The surface we are looking at belongs to N-acetylmuramoyl-L-alanine amidase. The binder covers a patch of helices and loops where arginines and glutamates lie alongside tyrosines and aliphatic side chains.

Here is the target: MGRRIKHTSRDVEELSRLMLAEATGEGVQGMNMVGTVVSNRVEADCAPDFKGLRNIRHAIYQTIPGTGIPHFEPVLNGTLYTQRPKEADLQRARRLLNGHREPRSRMSLWFFNPSPGKRFRAPCTQTMPRSPMTTFDFAHKNHCFYVAVPGYCPEFYR

And here is our starting design, a three-helix minibinder of 64 residues: MTEKQKKYLKEVKKFFKKVLKEDGINQYEIMRKNLANIDKSKLTKEQKEMVKEAEEFWKALGDQ

Every structure and outcome I describe is a computer prediction, and none comes from an experiment.

At the start, the binder's first helix pairs acids with target R10 and R84 and lays hydrophobic side chains against target Y81. Its second helix meets target R57, Y61 and V75, and the following loop and third helix cover target I69 and L76. Each variant is made from the best design so far.

## Variant 1: E11Q and V12E

The binder bearing E11Q and V12E is predicted to fall far short of the starting design. In helix 1, E11 forms a salt bridge with target R84, and V12 rests on target Y81. The variant has no reliable bound position, so its new contacts are unknown. Pressing a charge against an aromatic ring may be costly, but this pair alone cannot assign the blame.

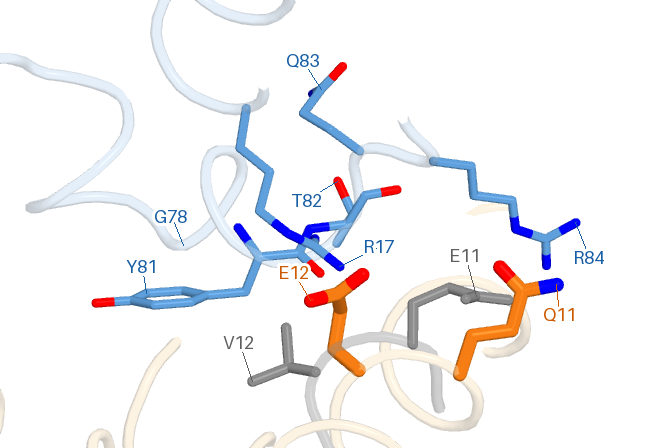
V12E and E11Q, overlaid on the earlier pose near target Y81 and R84, with old side chains gray, new ones orange and target residues blue. Throughout, dashed lines are the polar contacts of just the one model drawn; the discussion ignores those that don't recur across predictions.

## Variant 2: N34T and Q47E

When N34T and Q47E are introduced, the modelled complex is much tighter. In helix 2, N34 has no consistent partner, whereas T34 sits against target P70. In helix 3, E47 keeps the glutamine's contact with target I69 and adds a salt bridge to target R130, as an acid of the same length can.

The intervening binder loop adjusts too: I38 leaves target G68, while the backbones of D39 and K42 gain hydrogen bonds to target T67 and R130, respectively. Either mutation could be responsible, and we carry both forward.

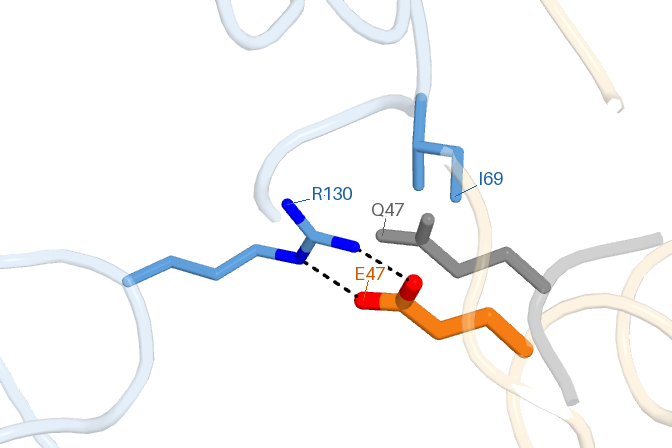
Q47E beside target I69 and R130.

## Variant 3: Q27W and T44D

The binder is altered by Q27W and T44D, and its predicted grip loosens sharply. Q27, in helix 2, hydrogen-bonds to target R57 and touches target Y61 and Y81. Tryptophan keeps only the Y61 contact. Loop position 44 just grazes target R130 either way, so I suspect the lost glutamine, although a new salt bridge does appear between binder D23 and target R57.

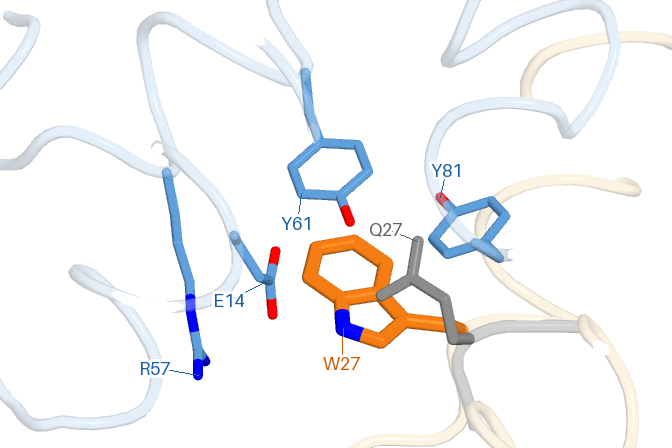
Q27W among target R57, Y61 and Y81.

## Variant 4: E22D and L35R

With E22D and L35R, computed affinity is greatly diminished versus the best design so far. E22, in helix 1, pairs with target R10, while L35, in helix 2, scarcely reaches target L76. The variant cannot be placed with confidence. The shorter acid may miss its partner, or the arginine may disturb a hydrophobic spot.

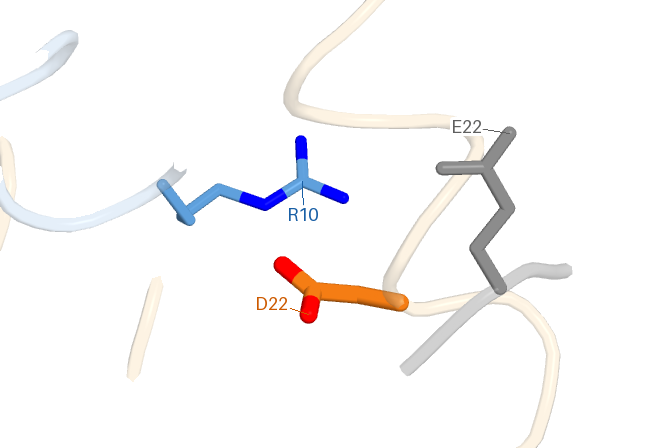
E22D, overlaid on the earlier pose beside target R10.

## Variant 5: E11Q and N37L

I'd call E11Q with N37L neutral for predicted binding. Q11 gives up the salt bridge and only brushes target R84, while position 37, in helix 2, stays at the fringe of target T67 and G68. We keep neither mutation. Still, that salt bridge looks dispensable, which points to V12E as the likelier problem in the first variant.

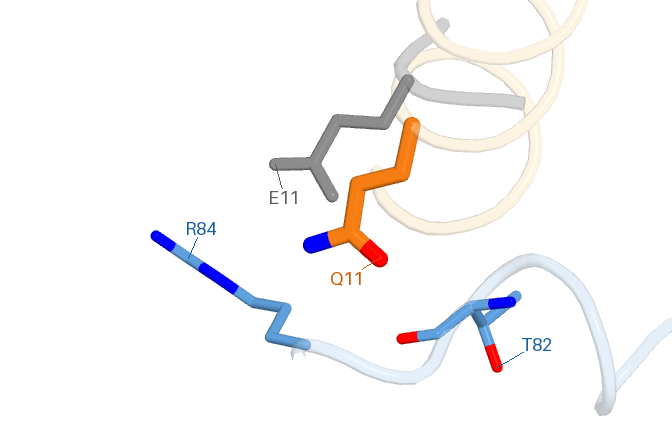
E11Q beside target T82 and R84.

## Variant 6: F15N and W58V

Relative to the best design so far, F15N and W58V make the modelled interaction far weaker. F15, in helix 1, lies against target R17 and Y81. W58, in helix 3, also touches that tyrosine and hydrogen-bonds to the backbone of target L76. With both rings replaced by small side chains, no convincing complex emerges, plausibly because too much packing around Y81 is gone.

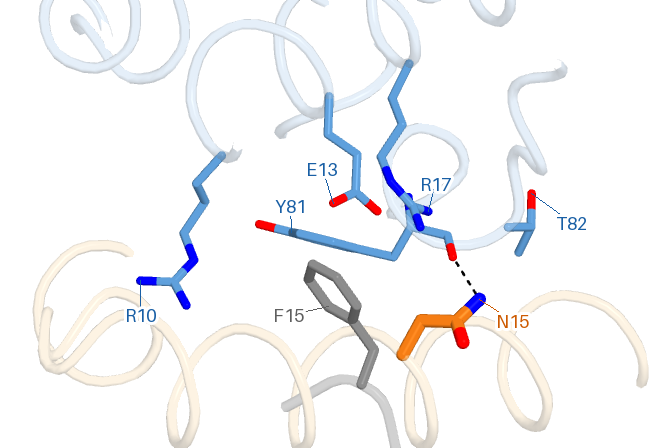
F15N with target R10, R17 and Y81.

## Variant 7: Y8V and W58Y

The binder bearing Y8V and W58Y outperforms the best design so far in predicted binding. In helix 1, Y8 rests on target T82, which the smaller valine hardly reaches. Y58 preserves the packing on target Y81, and its hydrogen bond goes to the backbone of target V75 instead of L76.

Tyrosine, like tryptophan, offers a ring and a hydrogen-bond donor, and its geometry may fit better here. We cannot separate that from the effect of Y8V, and both go forward.

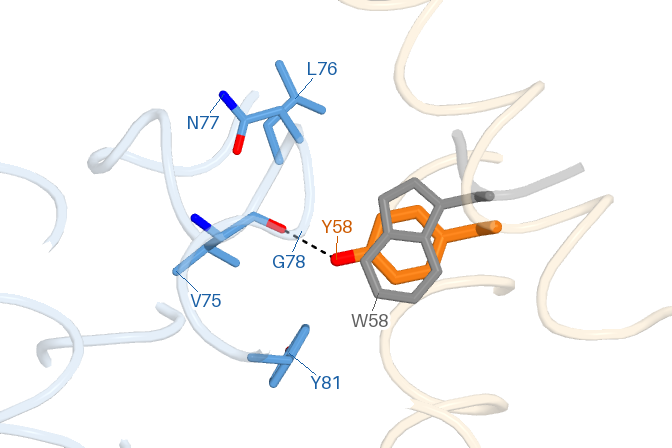
W58Y with target V75, L76 and Y81.

## Variant 8: E11F and E22K

When E11F and E22K are introduced, the complex is expected to be much weaker. Helix 1 loses the acids that pair with target R84 and R10, and the binder's placement becomes uncertain. Since the R84 bridge seems expendable, I suspect the lysine's positive charge facing R10, the bulky ring at binder position 11, or both.

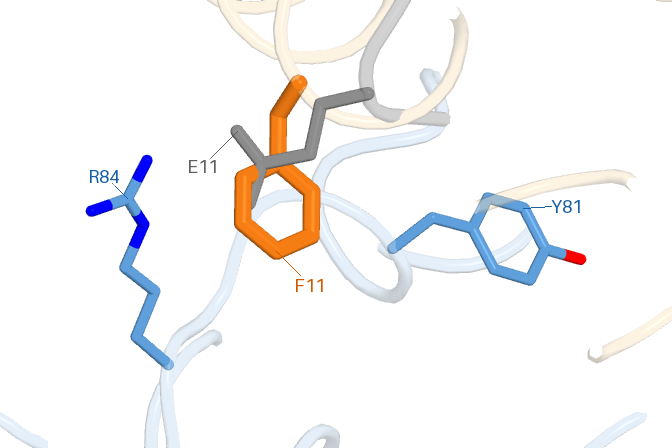
E11F, overlaid on the earlier pose near target Y81 and R84.

## Variant 9: D23E and E46R

Altering the binder by D23E and E46R greatly loosens its computed grip. D23, in helix 1, forms a salt bridge with target R10, while E46, in helix 3, has no lasting contact with the target. There is no trustworthy new structure to inspect. The longer acid might fit poorly, or the charge reversal might act indirectly.

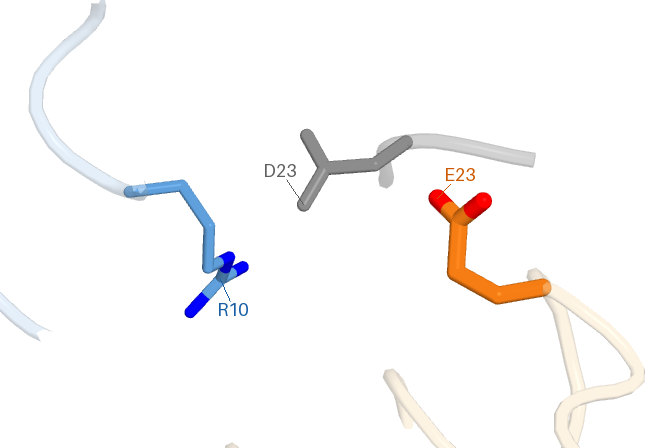
D23E, overlaid on the earlier pose beside target R10.

## Variant 10: E11K and Q27I

For E11K with Q27I, predicted affinity drops far below that of the best design so far, and the binding arrangement is unresolved. Lysine puts a positive charge where E11 pairs with target R84. Isoleucine cannot supply the hydrogen bonds that Q27 now makes to target R57 and Y81. Either change could hurt.

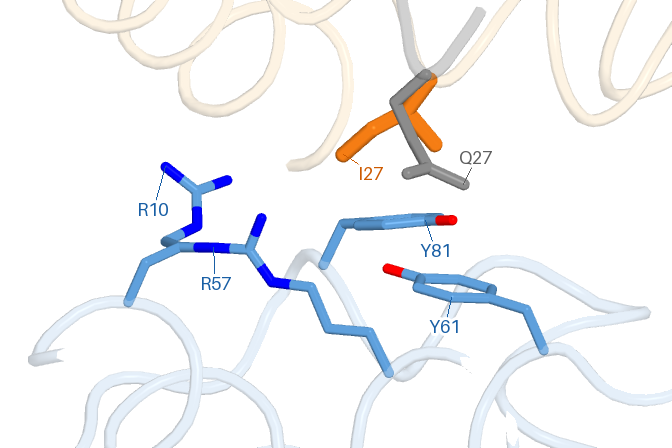
Q27I among target R57, Y61 and Y81.

## Variant 11: A54W

I'd call A54W a draw for modelled binding. In helix 3, alanine touches target L76, and tryptophan extends that contact to target N77. Other contacts come and go: binder M31 gains target L76, for example, while binder Q27 loses target Y81. These changes may cancel out, and we stay with alanine.

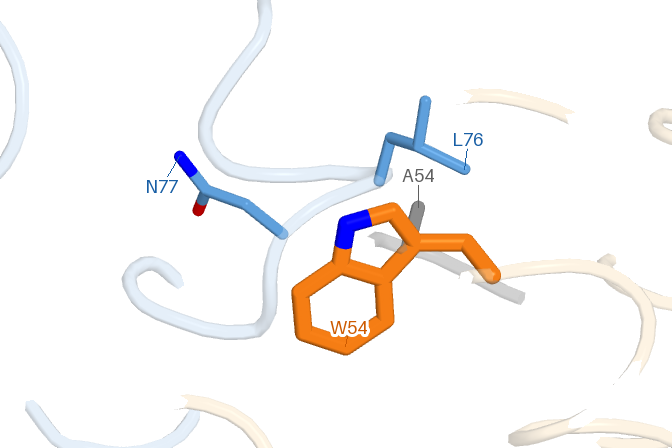
A54W beside target L76 and N77.

## Variant 12: I38L

Compared with the best design so far, I38L makes the predicted interaction much weaker. I38, in the binder's loop, nestles against target I69. With leucine, the binder shifts on the target, and the side chain merely skims target N77. These two amino acids are isomers, so the position appears to depend on shape as well as hydrophobicity.

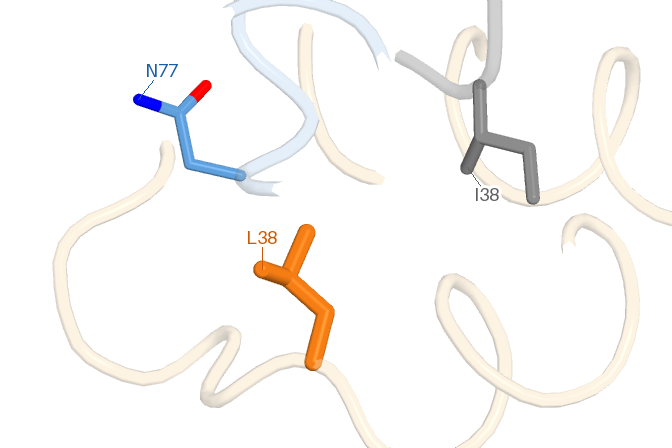
I38L near target N77, with the old binder overlaid on the new pose.

## Variant 13: F15Y

The binder bearing F15Y is predicted to bind better than the best design so far. The ring still lies against target R17 and Y81, and its new hydroxyl hydrogen-bonds to target R10 and E14. Those bonds probably explain the gain, which comes despite binder Q27 losing its hydrogen bond to target Y81. This mutation stands alone, so it earns the credit, and we keep it.

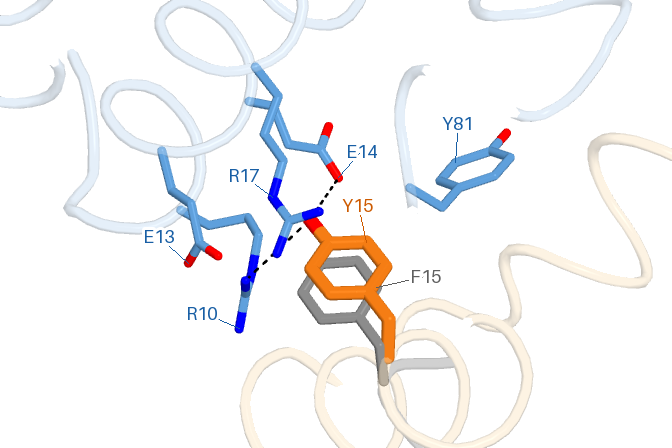
F15Y with target R10, E14, R17 and Y81.

## Variant 14: E11D and I38Y

When E11D and I38Y go in, the computed complex is far weaker, with no dependable geometry. By now E11 makes only glancing contact with target T82 and R84, whereas I38 sits on target I69. Given the leucine result, a large ring at position 38 is my main suspect.

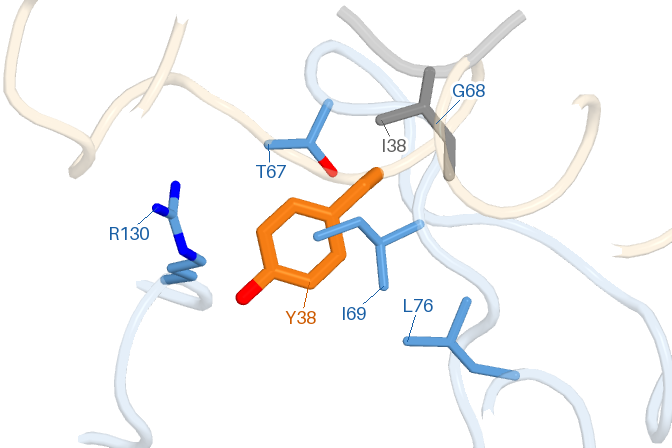
I38Y, overlaid on the earlier pose near target T67, G68 and I69.

## Variant 15: F16Y

The binder is altered by F16Y, and its predicted hold becomes much looser. F16, in helix 1, presses against target Y81, and the tyrosine variant cannot be reliably positioned. Perhaps this hydroxyl is buried without a partner. Notice that the same chemical change has opposite effects at neighbouring positions.

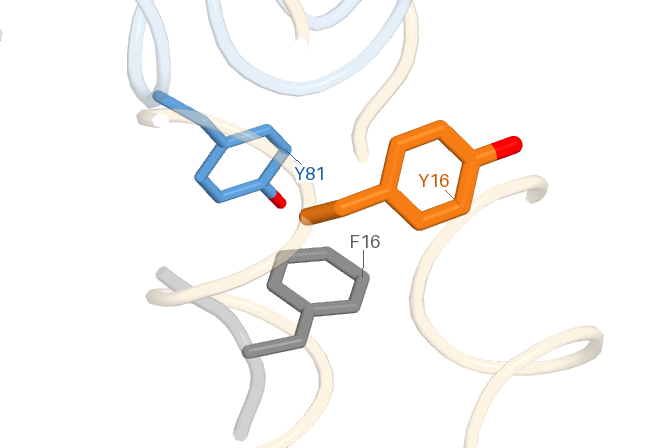
F16Y, overlaid on the earlier pose beside target Y81.

## Variant 16: E22R and T44Y

With E22R and T44Y, expected affinity is diminished. R22 forms a salt bridge with target E13, but puts a positive charge beside target R10, the glutamate's former partner. Binder Y15 and D23 also lose their polar bonds to R10, though Q27 gains one. Y44 makes fuller contact with target R130 than threonine does. I infer that the disruption around R10 outweighs the additions.

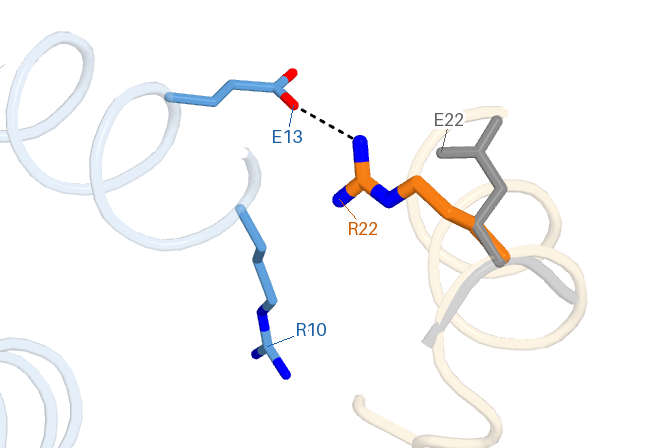
E22R beside target R10 and E13.

## Variant 17: Q27L and I38Q

I'd call Q27L with I38Q a heavy loser for predicted binding. L27 keeps its contact with target Y61 but loses target Y81 and the hydrogen bond to target R57. Q38 leaves target I69 for T67 and G68, hydrogen-bonding to the latter's backbone, while binder D39 loses its backbone bond to T67. Both mutations plausibly contribute.

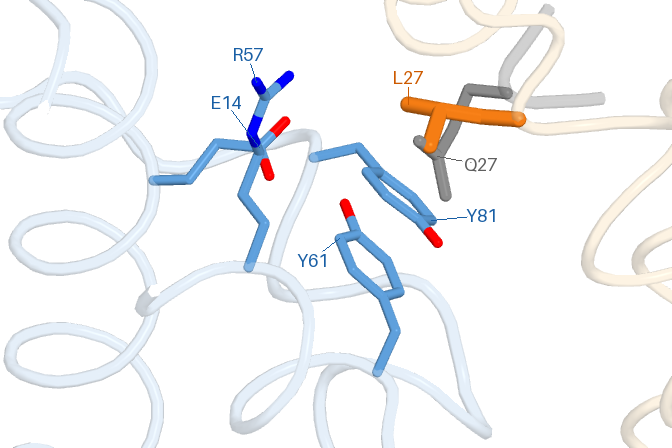
Q27L among target R57, Y61 and Y81.

## What this target wants

The best design overall is variant 13, which carries Y8V, F15Y, N34T, Q47E and W58Y. It is predicted to bind far better than the start, with a confidently modelled interface.

Here is its sequence: MTEKQKKVLKEVKKYFKKVLKEDGINQYEIMRKTLANIDKSKLTKEEKEMVKEAEEFYKALGDQ

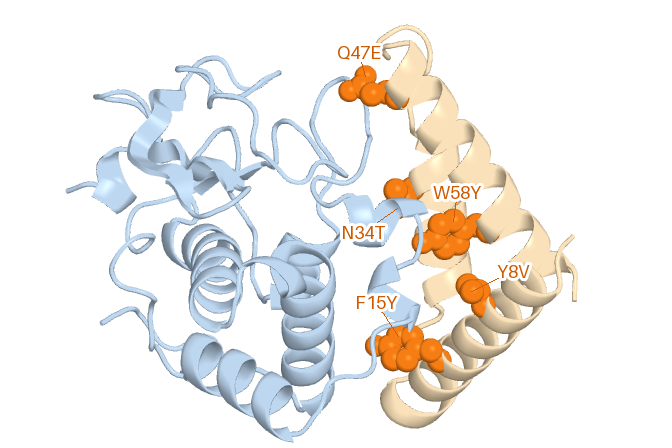
The whole final complex, with the target pale blue, the binder pale orange and side chains that differ from the start as orange spheres.

The predictions favor hydrophobic packing around target Y81, supplied by binder V12, F16, Y15 and Y58. Tyrosine suits positions 15 and 58, where its hydroxyl finds partners, while position 16 does better with phenylalanine. They also favor acids facing target arginines, with binder E22 and D23 at R10 and binder E47 at R130, and a glutamine at position 27 to hydrogen-bond with target R57. Along the target's loop, binder I38 fits against I69 and binder T34 against P70.

The models disfavor reshaping I38 or adding a hydroxyl to F16, and extra bulk at position 54 buys nothing. With less certainty, because those mutations come in pairs, they also argue against a charge at binder position 12, a positive side chain at 22, a hydrophobic one at 27, and removing the rings at 15 and 58 together.